Substitutions in an antibody Fv modelled against an Oscillospiraceae anti-sigma factor antagonist

The target was the anti-sigma factor antagonist from an Oscillospiraceae bacterium, possibly a single domain of it.

Target sequence: MKMQKDVTFSENEKTLIAYIKCDIDHHTARRMREKIDSELFLKKPQLLIIDFSDVGFMDSSGLGLILGRVERATALRASVRVVGLSPTLMKLVRLAGIERVPNLSVSK

Starting Fv, numbered sequentially along each chain: VH: EVQLVESGGGLVQPGGSLRLSCAASGFTFSHRSMTWVRQAPGKGLEWVSVILSSGYAYYADSVKGRFTISRHNSKNTLFLQMNSLRAEDTAVYYCARGGDIGEFDVWGQGTTVTVSS VL: DIQMTQSPSSLSASVGDRVTITCRASQSVLFFLNWYQQKPGKAPKLLIFATDFLETGAPSRFSGSGSGTDFTLTISSLQPEDFATYYCQQSLEGSLLTFGQGTKLEIK

Computed backbone of the complex, before any changes:
């Protein structure tokens, strides 16, 4: 079976946008982490946006994906914004305390 | 309206094979994870297998190596290929649609598999 | 493996009673905990997802609470149609999902 694309990118000046394109589990999160980190290093944006609009399923690996990207982006002097969360996923992120992490904003 | 309809259940001898199908309608099938859950007579629910929209599949230890989950997205159909069947595989098999965090928000009516000599 | 243990295994209650069913996980499942109702001869039906989200169409007398390892399903005023078996299910990681053994609720 051919692997579906898991993350795609666009950039605009100093913003990098990572569009999540499939369900998030520990396999896809590992691949997404690697691809996002490579783009962060190559492009050195001021802002990383992670867009969850196409995410149909996320387990606890998705929480780790967000937190790890905040650590990585902070080391590269970039801030992080998470957008496109469903109401269920937004609540999960808030209950996990993730939106209180410095250098991260979560919006609709 | 969202519907899931299982088929392919029946009577099979131990060591035999059976292929279950689940026809889906009323939603974008390719965007959702899909799951098989079974229930032995008089027993509780047991998760069997899931296939994610990424194409990744996971299996319960009790069926790993014997069962294969697959999907045909253009035909809105989920499959479960069951090989090397055992008496303990006797159950009603439900097809279920996955939600945002792995809940099963839509269920079929089930199809019965009986493994007996 | 994450074992899910429900208490009690069965109970009898009267119409109008407040009923509480508990679910304990062998390790933290964060907020990835869902509840189902199943009537004899029927498929299960989602009641509560992500600990305390009420599924569309589920009666408001059902509520969920808890976090980590200890979770509760509450029926505030038991109705005759609530006679069923109730299951909790954890979805912490998509690689392994598990159900509790079920709680059979009988109406006196």

All structures were computed, and every statement about binding rests on a prediction rather than a measurement.

Trial 1 introduced heavy-chain D100Q in CDR-H3. The aspartate had hydrogen-bonded to target S86, paired backbones with M58 and rested against T88 and L89. The substitution was predicted to be strongly beneficial and became the template. Glutamine kept the S86, M58 and L89 contacts, met G56 and added a hydrogen bond to the V55 backbone. A longer, uncharged amide probably suited this partly nonpolar site because it could donate hydrogen bonds without burying a charge.

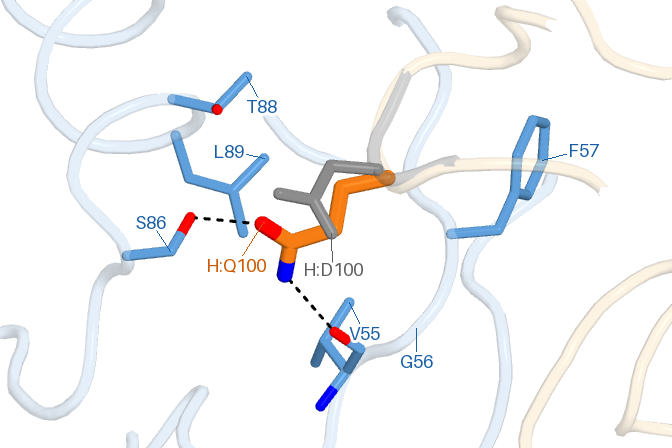
Heavy-chain D100Q near target V55, G56, S86 and L89, with the old side chain gray, the new one orange and target residues blue. Dashes in these pictures mark polar contacts in a single prediction; the text follows the consensus of the predictions, so the two can differ.

Trial 2 combined heavy-chain L52G and I101S. L52, in CDR-H2, had lain against target D23, D25 and F57, and I101, in CDR-H3, against T88. The pair was predicted to be strongly deleterious. No reliable binding arrangement emerged. Removing two hydrophobic side chains plausibly cost too much packing, although their separate roles were unresolved.

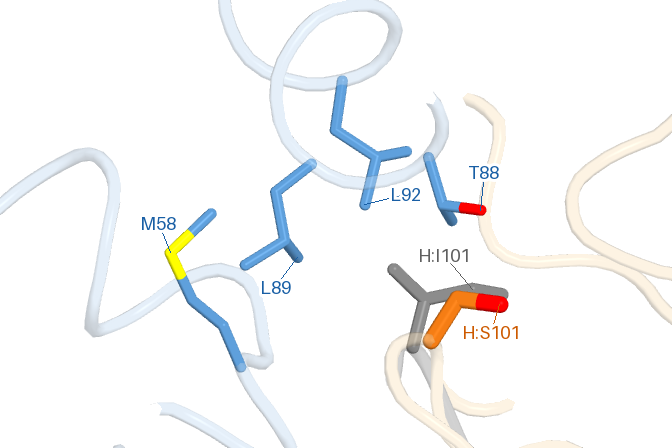
Heavy-chain I101S with target M58, T88, L89 and L92.

In trial 3, heavy-chain S53D accompanied heavy-chain G99I. The CDR-H2 serine had hydrogen-bonded to target D23, while the CDR-H3 glycine only grazed G56 and F57. This combination was predicted to be deleterious. D53 retained hydrogen bonds involving the backbone but brought its negative charge close to target D23. I99 gained little contact, and heavy-chain Q100 shifted from target V55 and L89 toward T88. Either repulsion or a disturbed CDR-H3 could have been responsible.

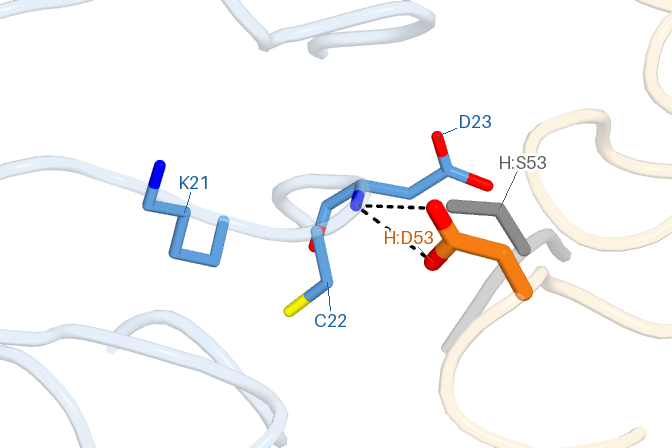
Heavy-chain S53D with target K21, C22 and D23.

Trial 4 paired light-chain D52M and E93K. D52, in CDR-L2, had formed a salt bridge with target K91, and E93, in CDR-L3, had been at the fringe of D59 and S60. The prediction was strongly beneficial, and both substitutions entered the template. M52 and neighbouring light-chain F53 now met target L95, while F53 and heavy-chain I101 left T88. K93 remained peripheral. Covering an exposed leucine may have outweighed the salt bridge, and reversing the charge near target D59 may also have helped, but neither change was tested alone.

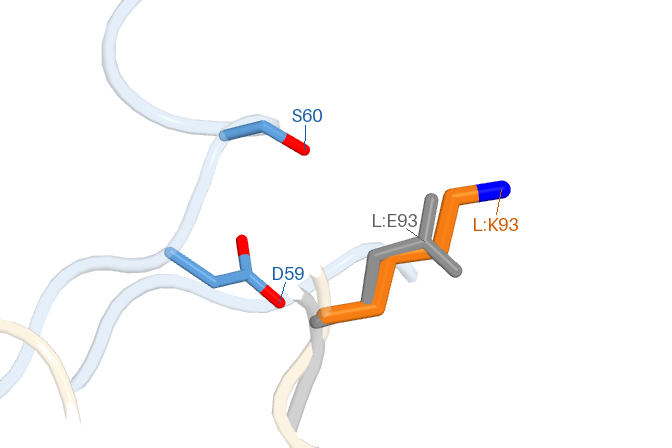
Light-chain E93K with target D59 and S60.

Trial 5 made heavy-chain S53T and light-chain F49N, replacing the serine bonded to target D23 and a framework phenylalanine lying against T88. Together they were predicted to be neutral, so the template was kept. Threonine preserved the hydrogen bonding to D23, whereas asparagine scarcely reached T88. The aromatic contact with T88 therefore seemed dispensable, unless threonine had compensated for its loss.

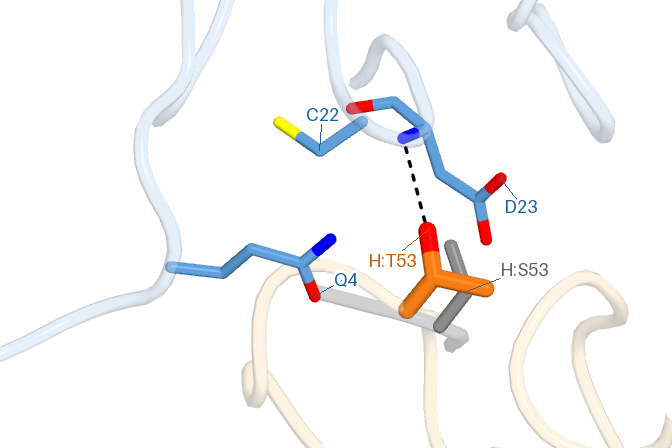
Heavy-chain S53T with target Q4, C22 and D23.

Trial 6 applied heavy-chain S53T alone, again at the serine bonded to target D23. It was predicted to be neutral and was not retained. The hydroxyl bond persisted, with added packing against D23 and a bond to its backbone. These extras apparently mattered little, which suggested that threonine had masked no substantial cost of light-chain F49N.

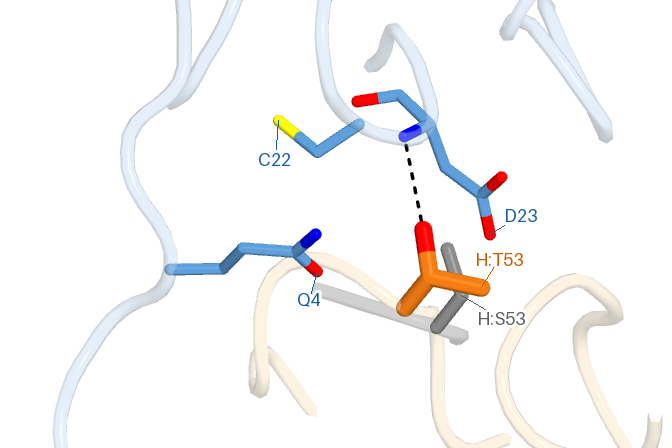
Heavy-chain S53T, made alone, with target Q4, C22 and D23.

Heavy-chain Y56N, in trial 7, replaced a CDR-H2 tyrosine that had leaned on target H27 and T28 and hydrogen-bonded to R31. The predicted effect was neutral, leaving the template unchanged. Asparagine gave up those contacts and hydrogen-bonded to target D25 instead. This polar patch appeared not to require an aromatic ring at position 56.

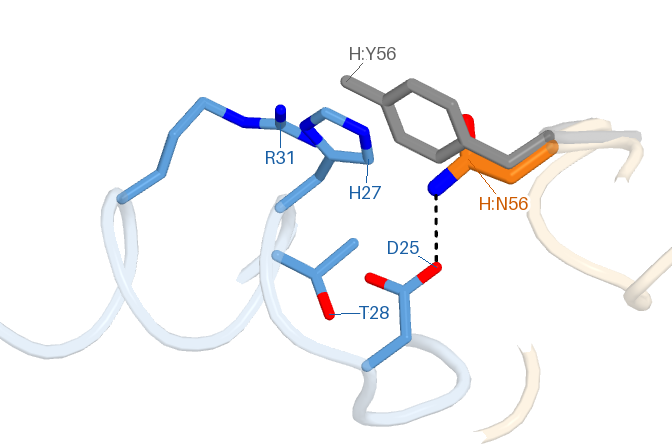
Heavy-chain Y56N with target D25, H27, T28 and R31.

Trial 8 tested light-chain S91R, at a CDR-L3 serine with only marginal contact to target D59. The substitution was predicted to be deleterious. Arginine settled against target F57 and formed no salt bridge with D59. A bulky, unpaired charge may have been costly there, although the contacts alone did not establish the cause.

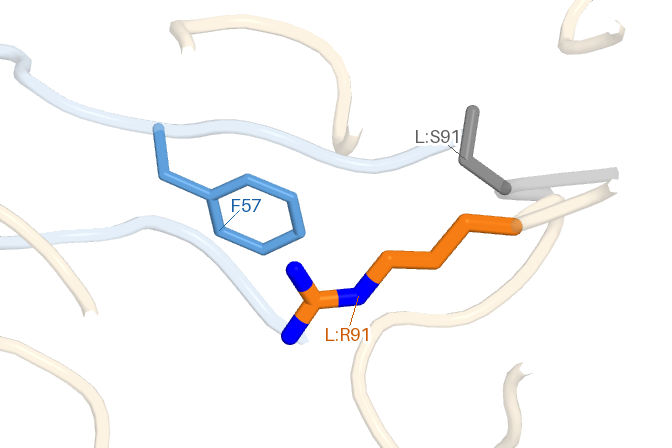
Light-chain S91R with target F57.

Trial 9 joined heavy-chain G102D to light-chain L92I. The CDR-H3 glycine had just brushed target F57, and the CDR-L3 leucine had contacted S60, hydrogen-bonding to it through the backbone. A strongly deleterious effect was predicted. Isoleucine preserved the S60 interactions, but D102 pressed against target F57, and heavy-chain I101 lost a contact with target L92. A carboxylate beside an aromatic ring, in place of flexible glycine, was a plausible cause, though a cost from isoleucine could not be excluded.

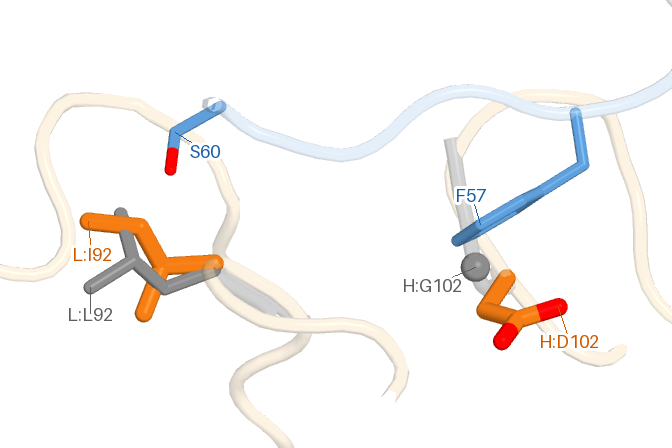
Light-chain L92I and heavy-chain G102D with target F57 and S60.

In trial 10, heavy-chain G99F was combined with light-chain F32I. G99 had made little contact with target G56 and F57, whereas F32, in CDR-L1, had spanned D59, S60, L63 and L92. The changes were predicted to be strongly deleterious. The complex could not be modelled with confidence, so crowding in CDR-H3 and loss of the broad F32 ring both remained possible explanations.

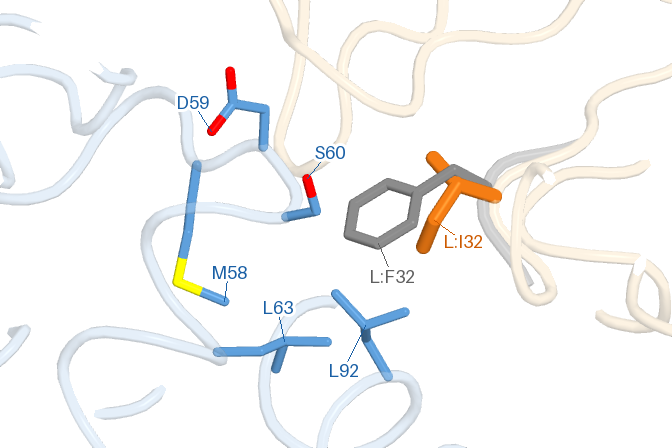
Light-chain F32I, laid onto the template's pose, with target M58, D59, S60, L63 and L92.

Trial 11 comprised heavy-chain S33E and L52F. S33, in CDR-H1, had been barely within reach of target D23 and F57, while L52 had contacted both, along with D25. The outcome was predicted to be deleterious. Both new side chains met F57, but F52 lacked the D25 contact, heavy-chain S54 left target C22, and heavy-chain I101 left target L92. Added bulk may have displaced the loops, and glutamate was probably ill suited to an aromatic and acidic neighbourhood.

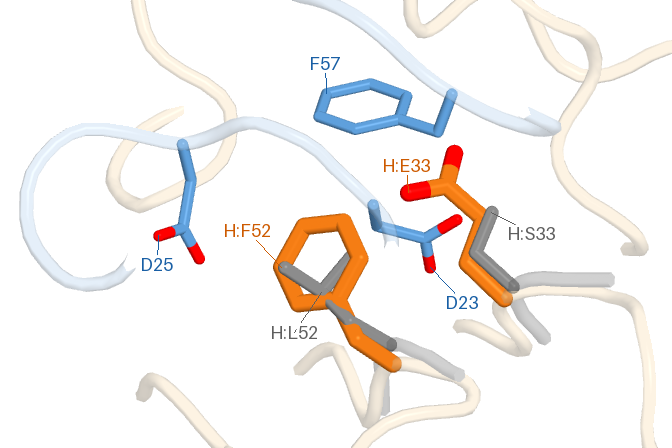
Heavy-chain L52F and S33E with target D23, D25 and F57.

Trial 12 placed heavy-chain S53K at the serine that hydrogen-bonded to target D23. Lysine was predicted to be neutral and was not carried forward. It lay against D23 without hydrogen bonds or a salt bridge, while heavy-chain L52 lost target D23 and D25 and heavy-chain S54 lost C22. General attraction to this acidic surface may have offset the losses, consistent with a position that tolerated serine, threonine and lysine.

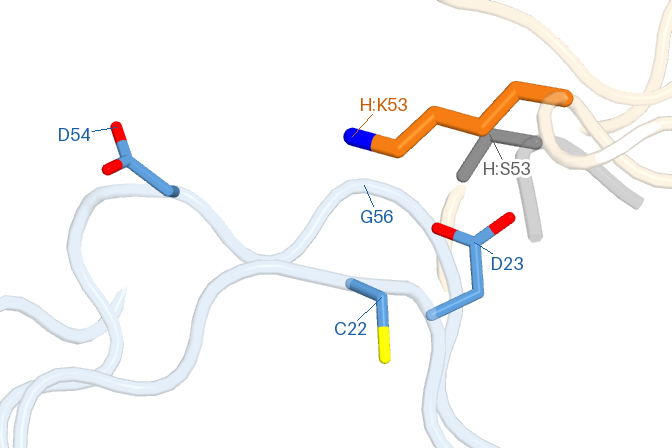
Heavy-chain S53K with target C22, D23, D54 and G56.

Trial 13 altered CDR-L1 through light-chain L30R and F31L. L30 had skirted target S60 and L63, and F31 had covered L95 and A96. These substitutions were predicted to be strongly deleterious. R30 stayed peripheral and L31 kept the same partners, so the contacts offered no clear explanation. Thinner coverage by leucine, or a charge near hydrophobic target L63, might have contributed.

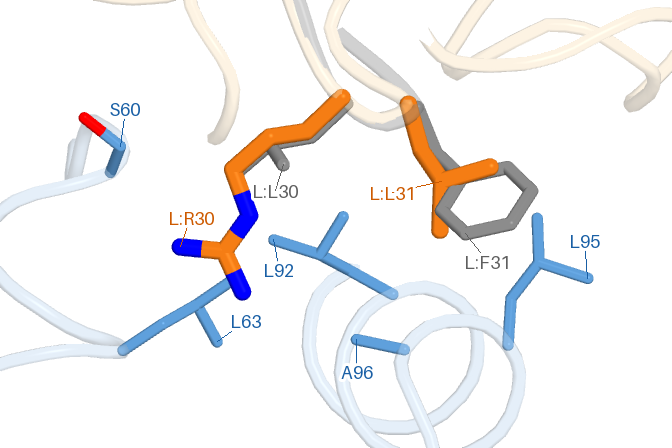
Light-chain F31L and L30R with target S60, L63, L92, L95 and A96.

In trial 14, light-chain F31E and F32L replaced the rings that had covered target L95 and A96, and D59, S60, L63 and L92, respectively. The result was predicted to be strongly deleterious. E31 retained only L95, and L32 only S60 and L92. Reduced coverage of the hydrophobic helical surfaces, together with a carboxylate against leucine, offered a likely reason.

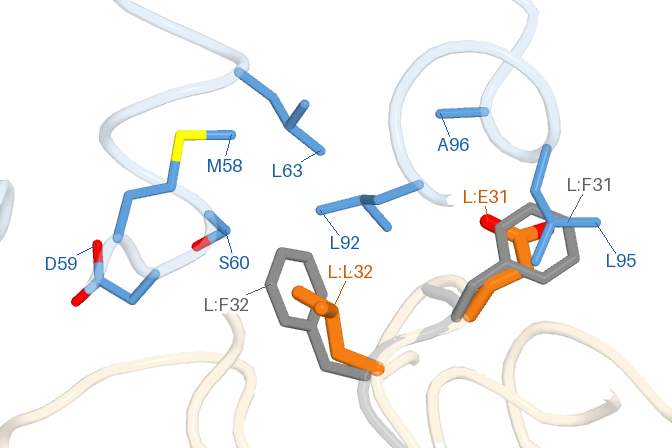
Light-chain F32L and F31E with target M58, D59, S60, L63, L92, L95 and A96.

Trial 15 combined heavy-chain G102D, at the glycine bordering target F57, with light-chain F32N, at the ring spanning D59, S60, L63 and L92. For this pair the prediction was strongly deleterious. No dependable model of the complex was obtained. Both changes put polar groups beside hydrophobic target residues, and both positions had been altered in earlier unfavourable pairs, so either could have contributed.

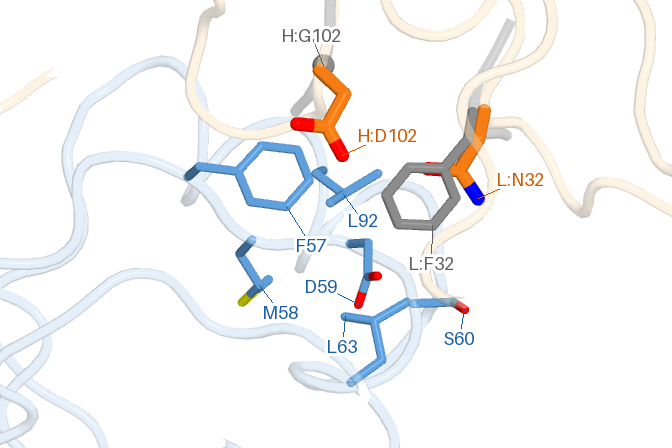
Light-chain F32N and heavy-chain G102D, laid onto the template's pose, with target F57, M58, D59, S60, L63 and L92.

Trial 16 introduced heavy-chain S54R and Y56R in CDR-H2. S54 had touched target C22, and Y56 had contacted H27, T28 and R31. The pair was predicted to be beneficial and became the template. R54 formed a salt bridge with target D6, hydrogen-bonded to the K5 and K21 backbones and lay along Q4 and C22. R56 kept the H27 contact and formed a salt bridge with D25, though it approached the like-charged R31. Long cationic side chains probably suited these acidic loops well enough to outweigh that repulsion.

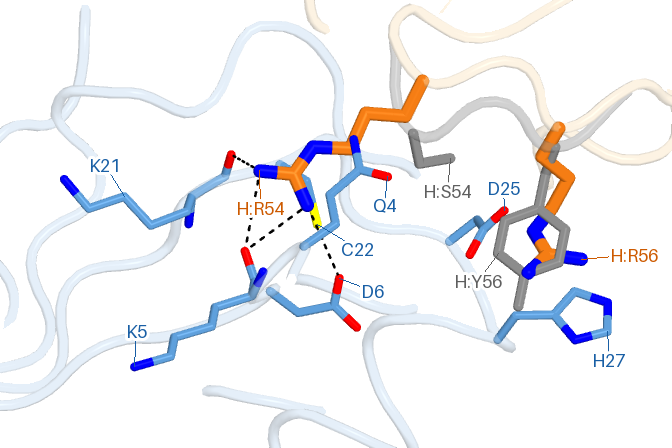
Heavy-chain S54R and Y56R with target Q4, K5, D6, K21, C22, D25 and H27.

Trial 17 coupled heavy-chain R54S with light-chain F53Y. R54 had engaged target Q4, K5, D6, K21 and C22, and F53, in CDR-L2, had rested on K91 and L95. The combination was predicted to be deleterious. Serine only skimmed target Q4 and D23, whereas tyrosine kept both phenylalanine contacts. Loss of the arginine network was the likelier cause, although the added hydroxyl was not tested separately.

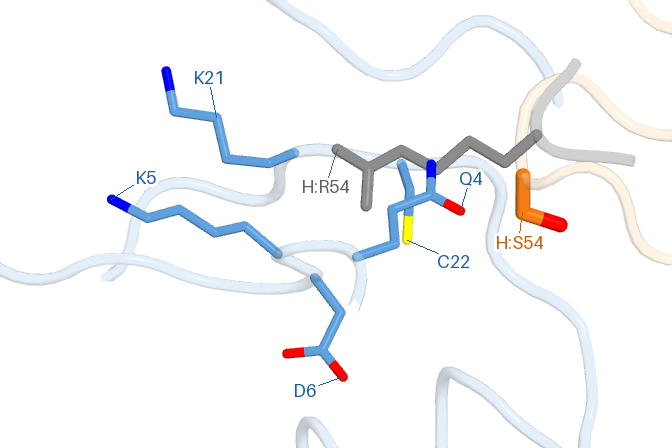
Heavy-chain R54S with target Q4, K5, D6, K21 and C22.

Trial 18 made light-chain M52V, at the methionine lying against target L95. This substitution was predicted to be neutral, and methionine was kept. Valine maintained the L95 contact, suggesting that a smaller hydrophobic side chain was sufficient.

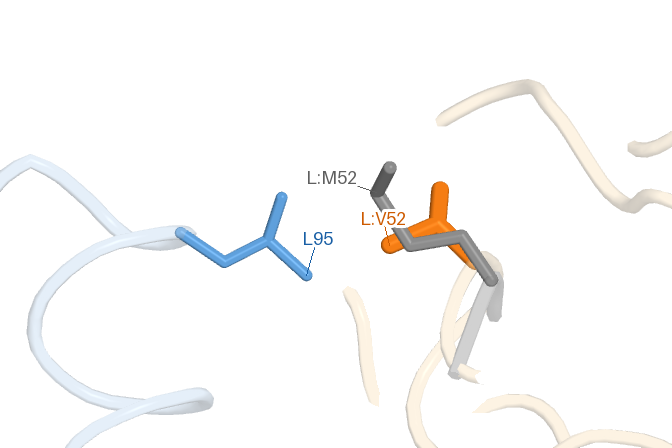
Light-chain M52V with target L95.

The best design overall was the template from trial 16, carrying heavy-chain S54R, Y56R and D100Q and light-chain D52M and E93K. Its interface was modelled confidently, and it was predicted to be a large improvement on the starting Fv.

Final sequence: VH: EVQLVESGGGLVQPGGSLRLSCAASGFTFSHRSMTWVRQAPGKGLEWVSVILSRGRAYYADSVKGRFTISRHNSKNTLFLQMNSLRAEDTAVYYCARGGQIGEFDVWGQGTTVTVSS VL: DIQMTQSPSSLSASVGDRVTITCRASQSVLFFLNWYQQKPGKAPKLLIFATMFLETGAPSRFSGSGSGTDFTLTISSLQPEDFATYYCQQSLKGSLLTFGQGTKLEIK

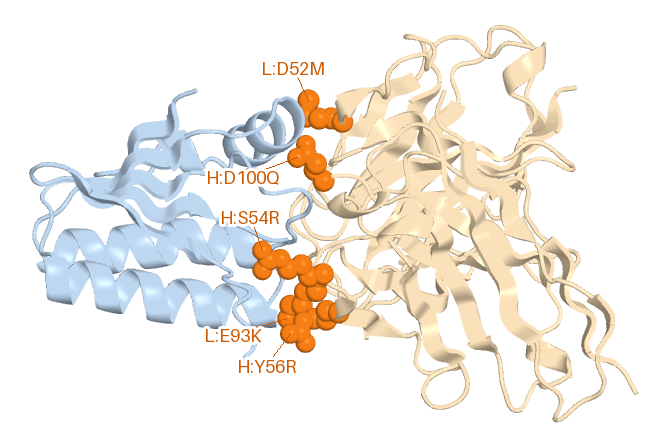
The whole final complex, with the target pale blue, the binder pale orange and side chains differing from the start shown as orange spheres.

Taken together, the predictions favoured cationic and polar groups toward the target's acidic loops. Heavy-chain R54 and R56 paired with target D6 and D25, while heavy-chain S53 and Y58, the latter never varied, hydrogen-bonded to D23 and D25. At the centre, they favoured glutamine over aspartate at heavy-chain 100, reaching target V55, M58 and S86, with leucine retained at heavy-chain 52 against F57.

Over target L63, L92, L95 and A96, the predictions favoured hydrophobic cover from phenylalanines at light-chain 31 and 32 and methionine or valine at light-chain 52. Light-chain L92 and G94 held target S60 and D59 through backbone hydrogen bonds, with K93 nearby. Changes to avoid were smaller or polar replacements for the CDR-L1 rings, added acid near target D23, and bulk or charge around target F57, particularly at heavy-chain G99 and G102 and light-chain S91. Most of these preferences came from paired substitutions, so they applied more securely to regions than to single residues.